A tryptophan in the C-terminal loop of the microsporidian protein ECU09_1695 stood out in an otherwise largely helical binding site. Nothing was measured in a laboratory: all structures were predicted, and each effect was judged from the computed interface.

Target sequence: MLPESVSNLYKDLRSVACRFKSPAFGSYFLGKVEDDFKDIKLKSCDGKDERAIERYLEEQGKLLDVLKRQTDIYNMFYDDSSWI

Starting nanobody, numbered sequentially along its chain: QVQLQESGGGLVQPGGSLRLSCAASGFTGTVLSSYWVRQAPGEGREWVSYIISRDGRTYYADSVKGRFTIARDNVKNTLYLLMDSLKSDDTAVYYCARLIVDEDPDYNYPFSIVWGQGTQVTVSS

A model of the two together, with the target as the first chain:
Amino acid sequence: MLPESVSNLYKDLRSVACRFKSPAFGSYFLGKVEDDFKDIKLKSCDGKDERAIERYLEEQGKLLDVLKRQTDIYNMFYDDSSWI
Amino acid sequence: QVQLQESGGGLVQPGGSLRLSCAASGFTGTVLSSYWVRQAPGEGREWVSYIISRDGRTYYADSVKGRFTIARDNVKNTLYLLMDSLKSDDTAVYYCARLIVDEDPDYNYPFSIVWGQGTQVTVSS
């Protein structure tokens, strides 16, 4: 089974990625979050490979920090005339 | 380097139709979305339509909704804009563009926009 820390990080990532108003950035990051989560299930042998889990947590923790900053900035200025 | 080239513009009467094409060539990063943007004389650029690469969702400006259709051919790496029921207000240079991301978390996933050279569409009696 995957550690609770992985599941909690995935839920946080998904929540932030879903907040993008931009369809382009939103679909890209949500897709990445989902693909990376599916991948860690396989690569960690269902949570048994501790090194794979550590790399996932570090990498996805950085992604969460990026998404939190970028969703706030992009959404603040996104309107009907925006096309990115 | 991605290079974009539009074609299919021209002179057409009101009520007429045109199909614009945008062929992409060269090295391509991760494409998030593809756009048609137009610029009428003396005005700023106005987005017309775009399509999301991952899932194919399409979006249209209100001014063209119901009249224009964006489509893509991933095999030919070509973007299309099918324009029907053209009006004089549609007269503009039409550009295609692509939003590309570099998957580098150290630089906050930087993005860039690649533009074509434009094709003139003129709707006049």
């Amino acid at each position: 089974m995957l550690p609770e820390s992985v599941s909690n990080l995935y839920k946080d990532l998904r929540s932030v990625a879903c907040r993008f108003k931009s369809p382009a950035f939103g679909s890209y990051f949500l897709g990445k979050v989902e693909d990376d989560f599916k991948d860690i299930k396989l690569k960690s042998c269902d949570g048994k490979d501790e090194r794979a889990i550590e790399r996932y947590l570090e990498e996805q923790g950085k992604l969460l920090d990026v998404l939190k900053r970028q969703t706030d900035i992009y959404n603040m200025f996104y309107d009907d005339s925006s096309w990115i | 380097q991605v290079q974009l080239q539009e074609s299919g513009g021209g002179l057409v009467q009101p009520g007429g139709s045109l199909r614009l094409s945008c062929a992409a060539s060269g090295f391509t990063g991760t494409v998030l979305s593809s756009y048609w943007v137009r610029q009428a004389p003396g005005e700023g650029r106005e987005w017309v339509s775009y399509i999301i690469s991952r899932d194919g969702r399409t979006y249209y400006a209100d001014s063209v909704k119901g009249r224009f259709t964006i489509a893509r051919d991933n095999v030919k790496n070509t973007l299309y804009l099918l324009m029907d029921s053209l009006k004089s207000d549609d007269t503009a240079v039409y550009y295609c563009a692509r939003l590309i991301v570099d998957e580098d978390p150290d630089y906050n996933y930087p993005f860039s926009i690649v533009w074509g050279q434009g094709t003139q569409v003129t709707v006049s009696s």

That tryptophan, target Trp83, lay against the binder's framework and nearby loops, while the CDRs covered target Pro23, Ala24, Phe25 and Tyr28. All substitutions were in the binder. Each variant was built from and compared with the reference, the best design at that point.

## Variant 1: position 101

In CDR3, p.Val101Trp enlarged a valine resting on target Tyr28. With this substitution, predicted affinity fell. No reliable pose emerged, but the indole was probably too bulky for the space.

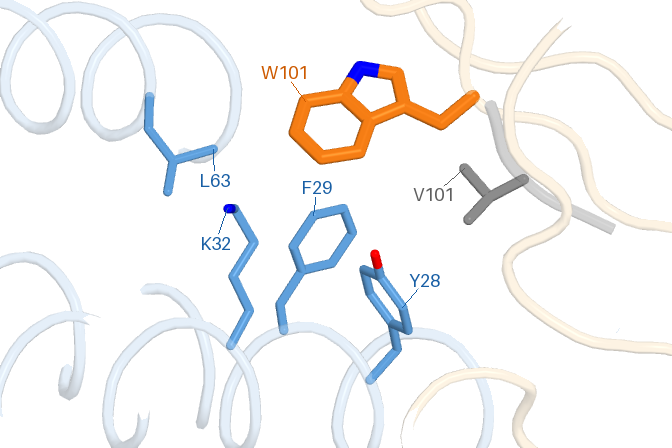
The p.Val101Trp site with target Tyr28, Phe29 and Lys32, showing the old side chain in gray, the new in orange and the target's in blue. Only one of the repeated predictions is pictured each time, with dashes for its possible hydrogen bonds; only those that persist from model to model count as bonds in the text.

## Variant 2: positions 57 and 109

Here p.Arg57Asn changed a CDR2 residue grazing target Pro23 and Ser27, and p.Tyr109Phe altered a CDR3 ring against target Tyr28, Phe29, Lys32 and Leu63. For this variant, modelled binding strength stayed about level, and the reference stood. Asn57 made no lasting contact, while Phe109 kept the tyrosine's partners, suggesting that the hydroxyl was dispensable.

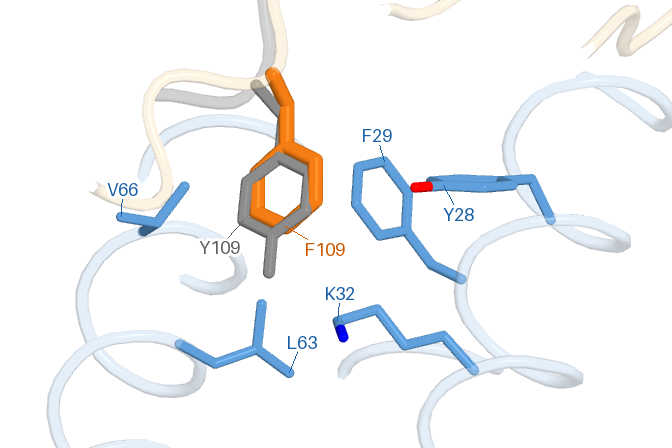
The p.Tyr109Phe site with target Tyr28, Phe29, Lys32 and Leu63.

## Variant 3: position 111

In CDR3, p.Phe111Trp enlarged a ring touching target Phe25 and Tyr74. Its predicted effect was to strengthen binding, and the variant became the reference. Trp111 still met target Phe25, reached Ile84 and hydrogen-bonded to Tyr74, which plausibly explained the gain.

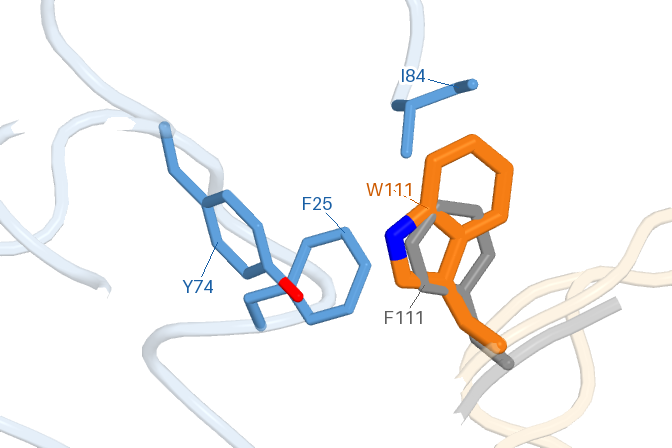
The p.Phe111Trp site with target Phe25, Tyr74 and Ile84.

## Variant 4: positions 50 and 109

In CDR2, p.Tyr50Phe altered a ring on target Trp83, while p.Tyr109Ala removed the ring lying among target Tyr28, Phe29, Lys32, Leu63 and Val66. When the binder carried both, predicted affinity fell sharply. The complex could not be modelled confidently. Losing the broad packing at 109 seemed the likelier cause, though neither substitution was tested alone.

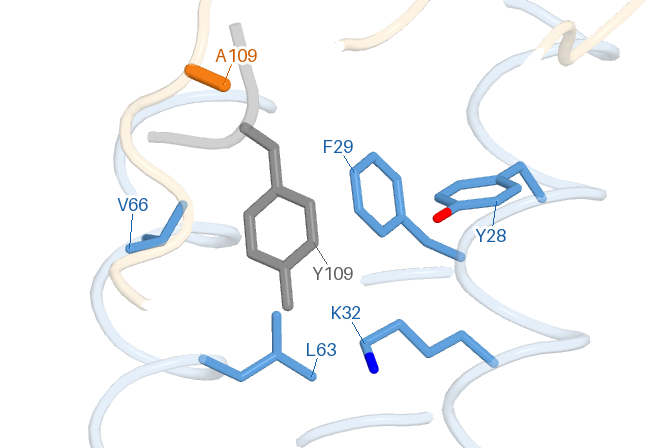
The p.Tyr109Ala site with target Phe29, Lys32, Leu63 and Val66.

## Variant 5: positions 32 and 57

This variant paired p.Leu32Tyr, at a CDR1 leucine against target Ala24, Phe25 and Tyr28, with p.Arg57Met at the interface's edge. Its computed binding strength shrank greatly, leaving no trustworthy pose. Tyrosine may have overfilled the leucine's space, although a contribution from Met57 could not be excluded.

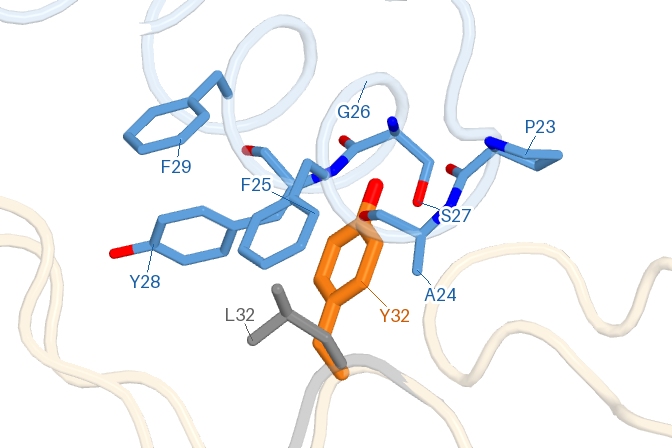
The p.Leu32Tyr substitution laid onto the earlier design's pose, with target Ala24, Phe25 and Tyr28.

## Variant 6: position 99

In CDR3, p.Leu99Val shortened a side chain bridging target Phe25 and Ile84. What this did to predicted binding was weaken it. Val99 held neither contact, probably for lack of reach, and binder Tyr50 and Tyr109 lost their packing on target Trp83 and Tyr28, respectively.

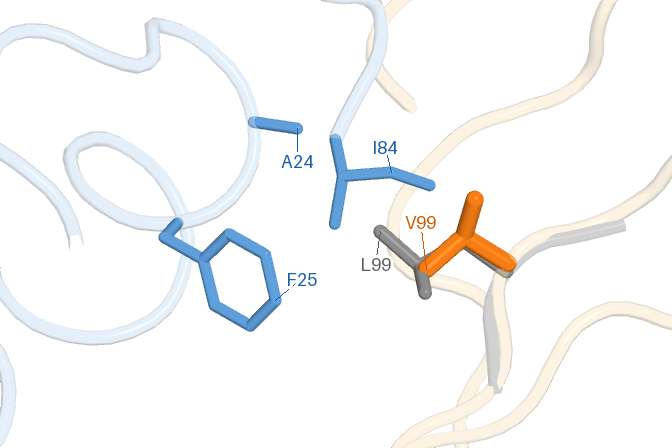
The p.Leu99Val site with target Ala24, Phe25 and Ile84.

## Variant 7: position 50

With p.Tyr50Met, a flexible thioether replaced the ring on target Trp83. Once the binder carried it, predicted affinity rose, making this the reference. Met50 kept the contact, binder Tyr59 joined it, and binder Trp47 reached target Ile84, while binder Ile113 and Trp115 left target Trp83. Methionine perhaps let the target's tail settle more comfortably.

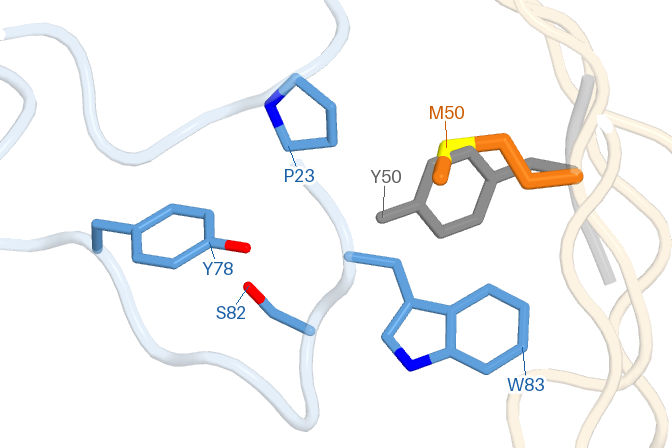
The p.Tyr50Met site with target Pro23, Ser82 and Trp83.

## Variant 8: positions 50 and 57

Next, p.Met50Thr shortened the side chain on target Trp83, and p.Arg57Lys changed the one skimming target Pro23 and Ser27. For this pair, modelled binding strength shrank. Thr50 still touched target Trp83 and Lys57 had no stable partner, but binder Tyr35 lost its hydrogen bond to the tail and binder Trp47 left target Ile84. Short, polar threonine may have supported the tail less well, though its effect was not isolated.

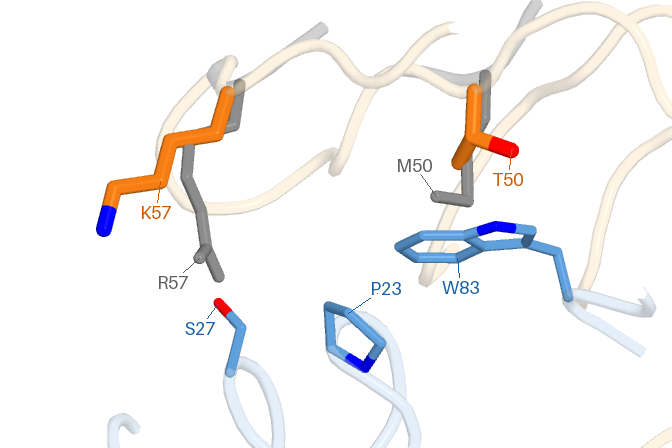
The p.Met50Thr and p.Arg57Lys sites with target Pro23, Ser27 and Trp83.

## Variant 9: position 111

The substitution p.Trp111Leu removed the indole that lay against target Phe25 and hydrogen-bonded to Tyr74. It weakened predicted binding severely. Leu111 touched both residues without the hydrogen bond. Since phenylalanine also lacked that bond, so large a drop suggested that aromatic surface mattered.

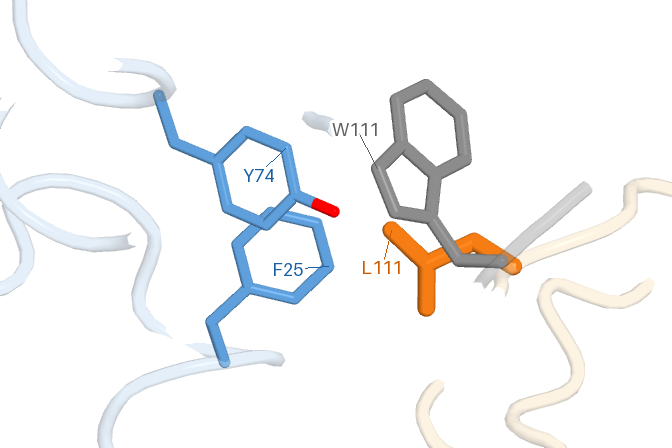
The p.Trp111Leu site with target Phe25 and Tyr74.

## Variant 10: position 35

In CDR1, p.Tyr35Val replaced a tyrosine that leaned on target Trp83 and hydrogen-bonded to its backbone. With valine there, expected affinity fell. Val35 was apparently too short for either interaction, and binder Trp47 traded target Ile84 for Ser81.

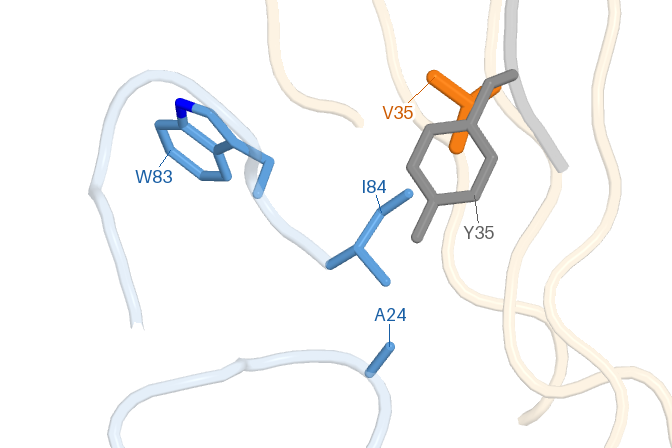
The p.Tyr35Val site with target Ala24, Trp83 and Ile84.

## Variant 11: position 33

Also in CDR1, p.Ser33Tyr enlarged a serine that only brushed target Ala24. For this variant, predicted binding strength shrank drastically. No dependable pose remained, so crowding was only an inference, but light contact need not mean spare room.

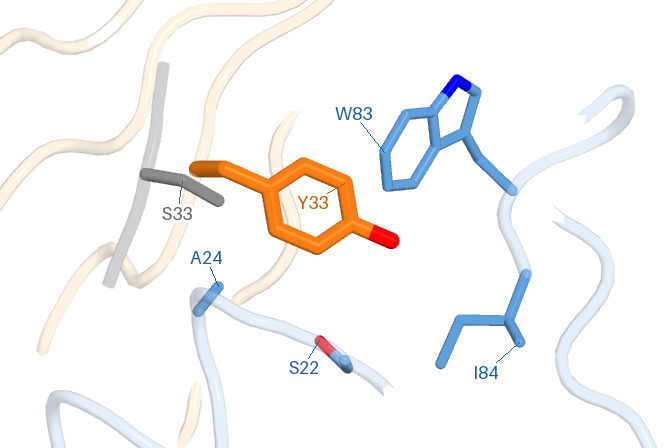
The p.Ser33Tyr site with target Ser22, Ala24, Trp83 and Ile84.

## Variant 12: positions 33 and 111

Here p.Ser33Ala removed the hydroxyl near target Ala24, and p.Trp111Phe restored the original ring in place of the indole on target Phe25 and Tyr74. Together they strengthened predicted binding, and both entered the reference.

Ala33 still only brushed its neighbour, and Phe111 kept the packing without the hydrogen bond. Binder Tyr35 gained target Ile84 but lost its own hydrogen bond, while binder Trp47 and Leu99 left target Trp83 and Ile84, respectively. These contacts did not explain the gain. Tryptophan's earlier advantage pointed toward Ala33, which was never tested alone.

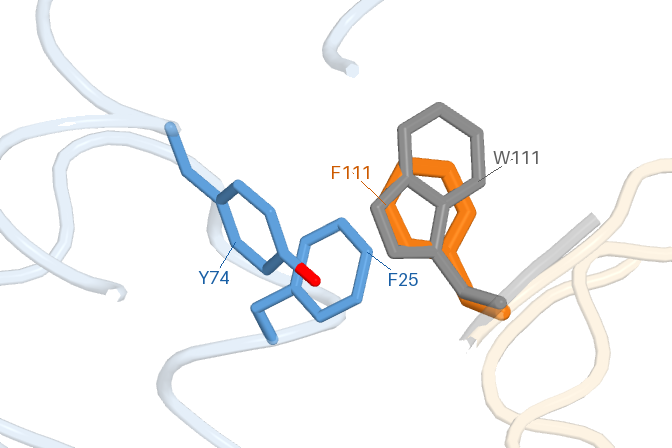
The p.Trp111Phe site with target Phe25 and Tyr74.

## Variant 13: positions 54 and 59

In CDR2, p.Arg54Thr replaced an arginine that covered target Gly31 and formed a salt bridge with Asp35, and p.Tyr59Phe altered a ring on target Pro23 and Trp83. When the binder carried both, computed affinity fell steeply. Thr54 hydrogen-bonded to target Ser27 instead, and Phe59 kept both partners. The lost salt bridge was the likelier cause, which new hydrogen bonds from binder Tyr35 and Trp47 to the tail's backbone did not offset.

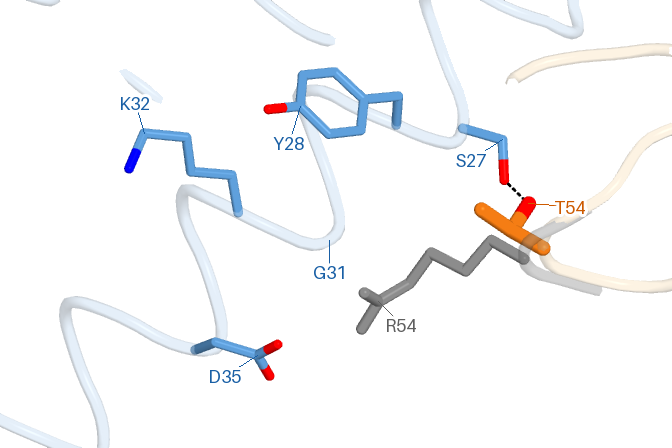
The p.Arg54Thr site with target Ser27, Gly31 and Asp35.

## Variant 14: position 52

The substitution p.Ile52Pro changed a CDR2 residue seated on target Pro23 and Ala24. Its modelled effect was to weaken binding. Pro52 merely skimmed target Pro23 and Ser27, and binder Leu32 lost target Ala24. New contacts from binder Met50 and Arg54 apparently could not replace that hydrophobic packing.

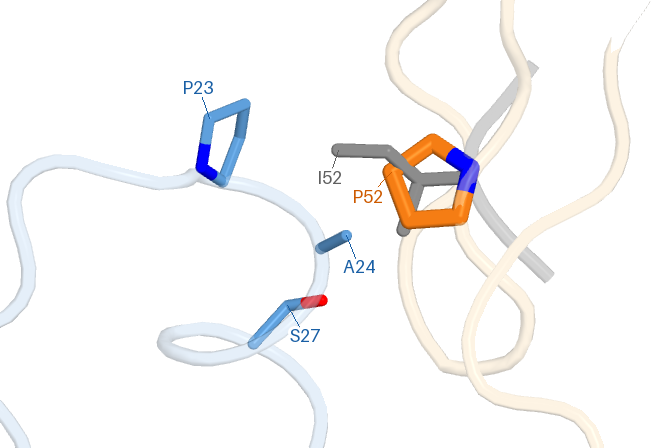
The p.Ile52Pro site with target Pro23, Ala24 and Ser27.

## Variant 15: positions 50 and 109

This variant combined p.Met50Ile, beside target Trp83, with p.Tyr109Asn, at the ring on target Phe29, Lys32 and Leu63. Its predicted binding strength shrank greatly, and the binder could not be placed reliably. As in variant 4, losing the ring at 109 was the suspected cause, but position 50 had again changed too.

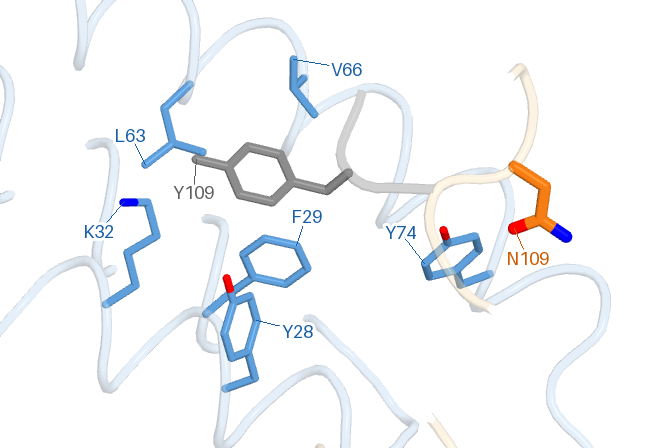
The p.Tyr109Asn substitution laid onto the earlier design's pose, with target Phe29, Lys32 and Leu63.

## Variant 16: position 52

With p.Ile52Tyr, a ring replaced the isoleucine on target Pro23 and Ala24. This weakened predicted binding severely. The pose shifted, Tyr52 found no stable partner, and binder Tyr59 lost target Pro23 and Trp83. The larger side chain probably pushed CDR2 out of place.

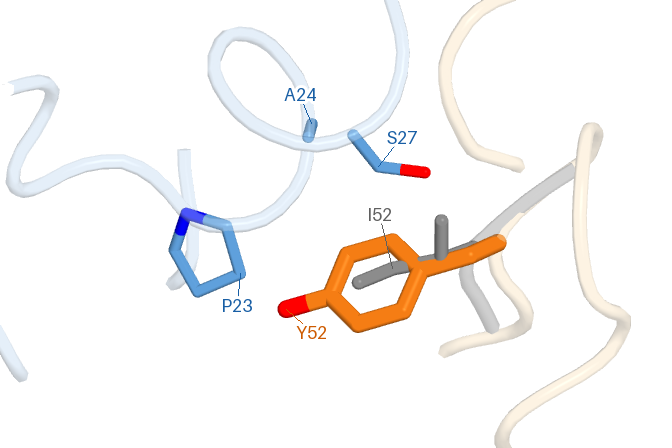
The p.Ile52Tyr site with target Pro23, Ala24 and Ser27.

## The resulting design

Variant 12 was the best overall, with far better predicted binding than the start. It differed only by p.Ser33Ala and p.Tyr50Met, since position 111 had returned to phenylalanine.

Final sequence: QVQLQESGGGLVQPGGSLRLSCAASGFTGTVLASYWVRQAPGEGREWVSMIISRDGRTYYADSVKGRFTIARDNVKNTLYLLMDSLKSDDTAVYYCARLIVDEDPDYNYPFSIVWGQGTQVTVSS

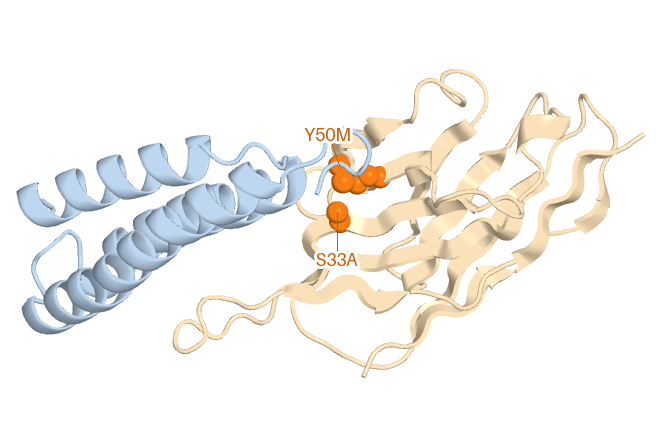
The whole final complex, with the target pale blue, the binder pale orange and the side chains from p.Ser33Ala and p.Tyr50Met as orange spheres.

The predictions favored aromatic binder residues at 111, against target Phe25 and Tyr74, and probably at 109, against target Phe29, Lys32 and Leu63. Around target Trp83 and Ile84, they preferred binder Tyr35 and flexible Met50. Target Pro23, Ala24, Phe25 and Tyr28 were best matched by the binder's aliphatic Ile52, Leu99, Val101 and probably Leu32. A small residue suited binder position 33, and binder Arg54 appeared worth keeping opposite target Asp35.

The predictions argued against bulky rings at binder positions 33, 52 and 101, proline at 52, shorter side chains at 35 and 99, and leucine at 111. On the weaker evidence of paired substitutions, they also disfavored tyrosine at 32, threonine at 50, and losing either the charge at 54 or the ring at 109.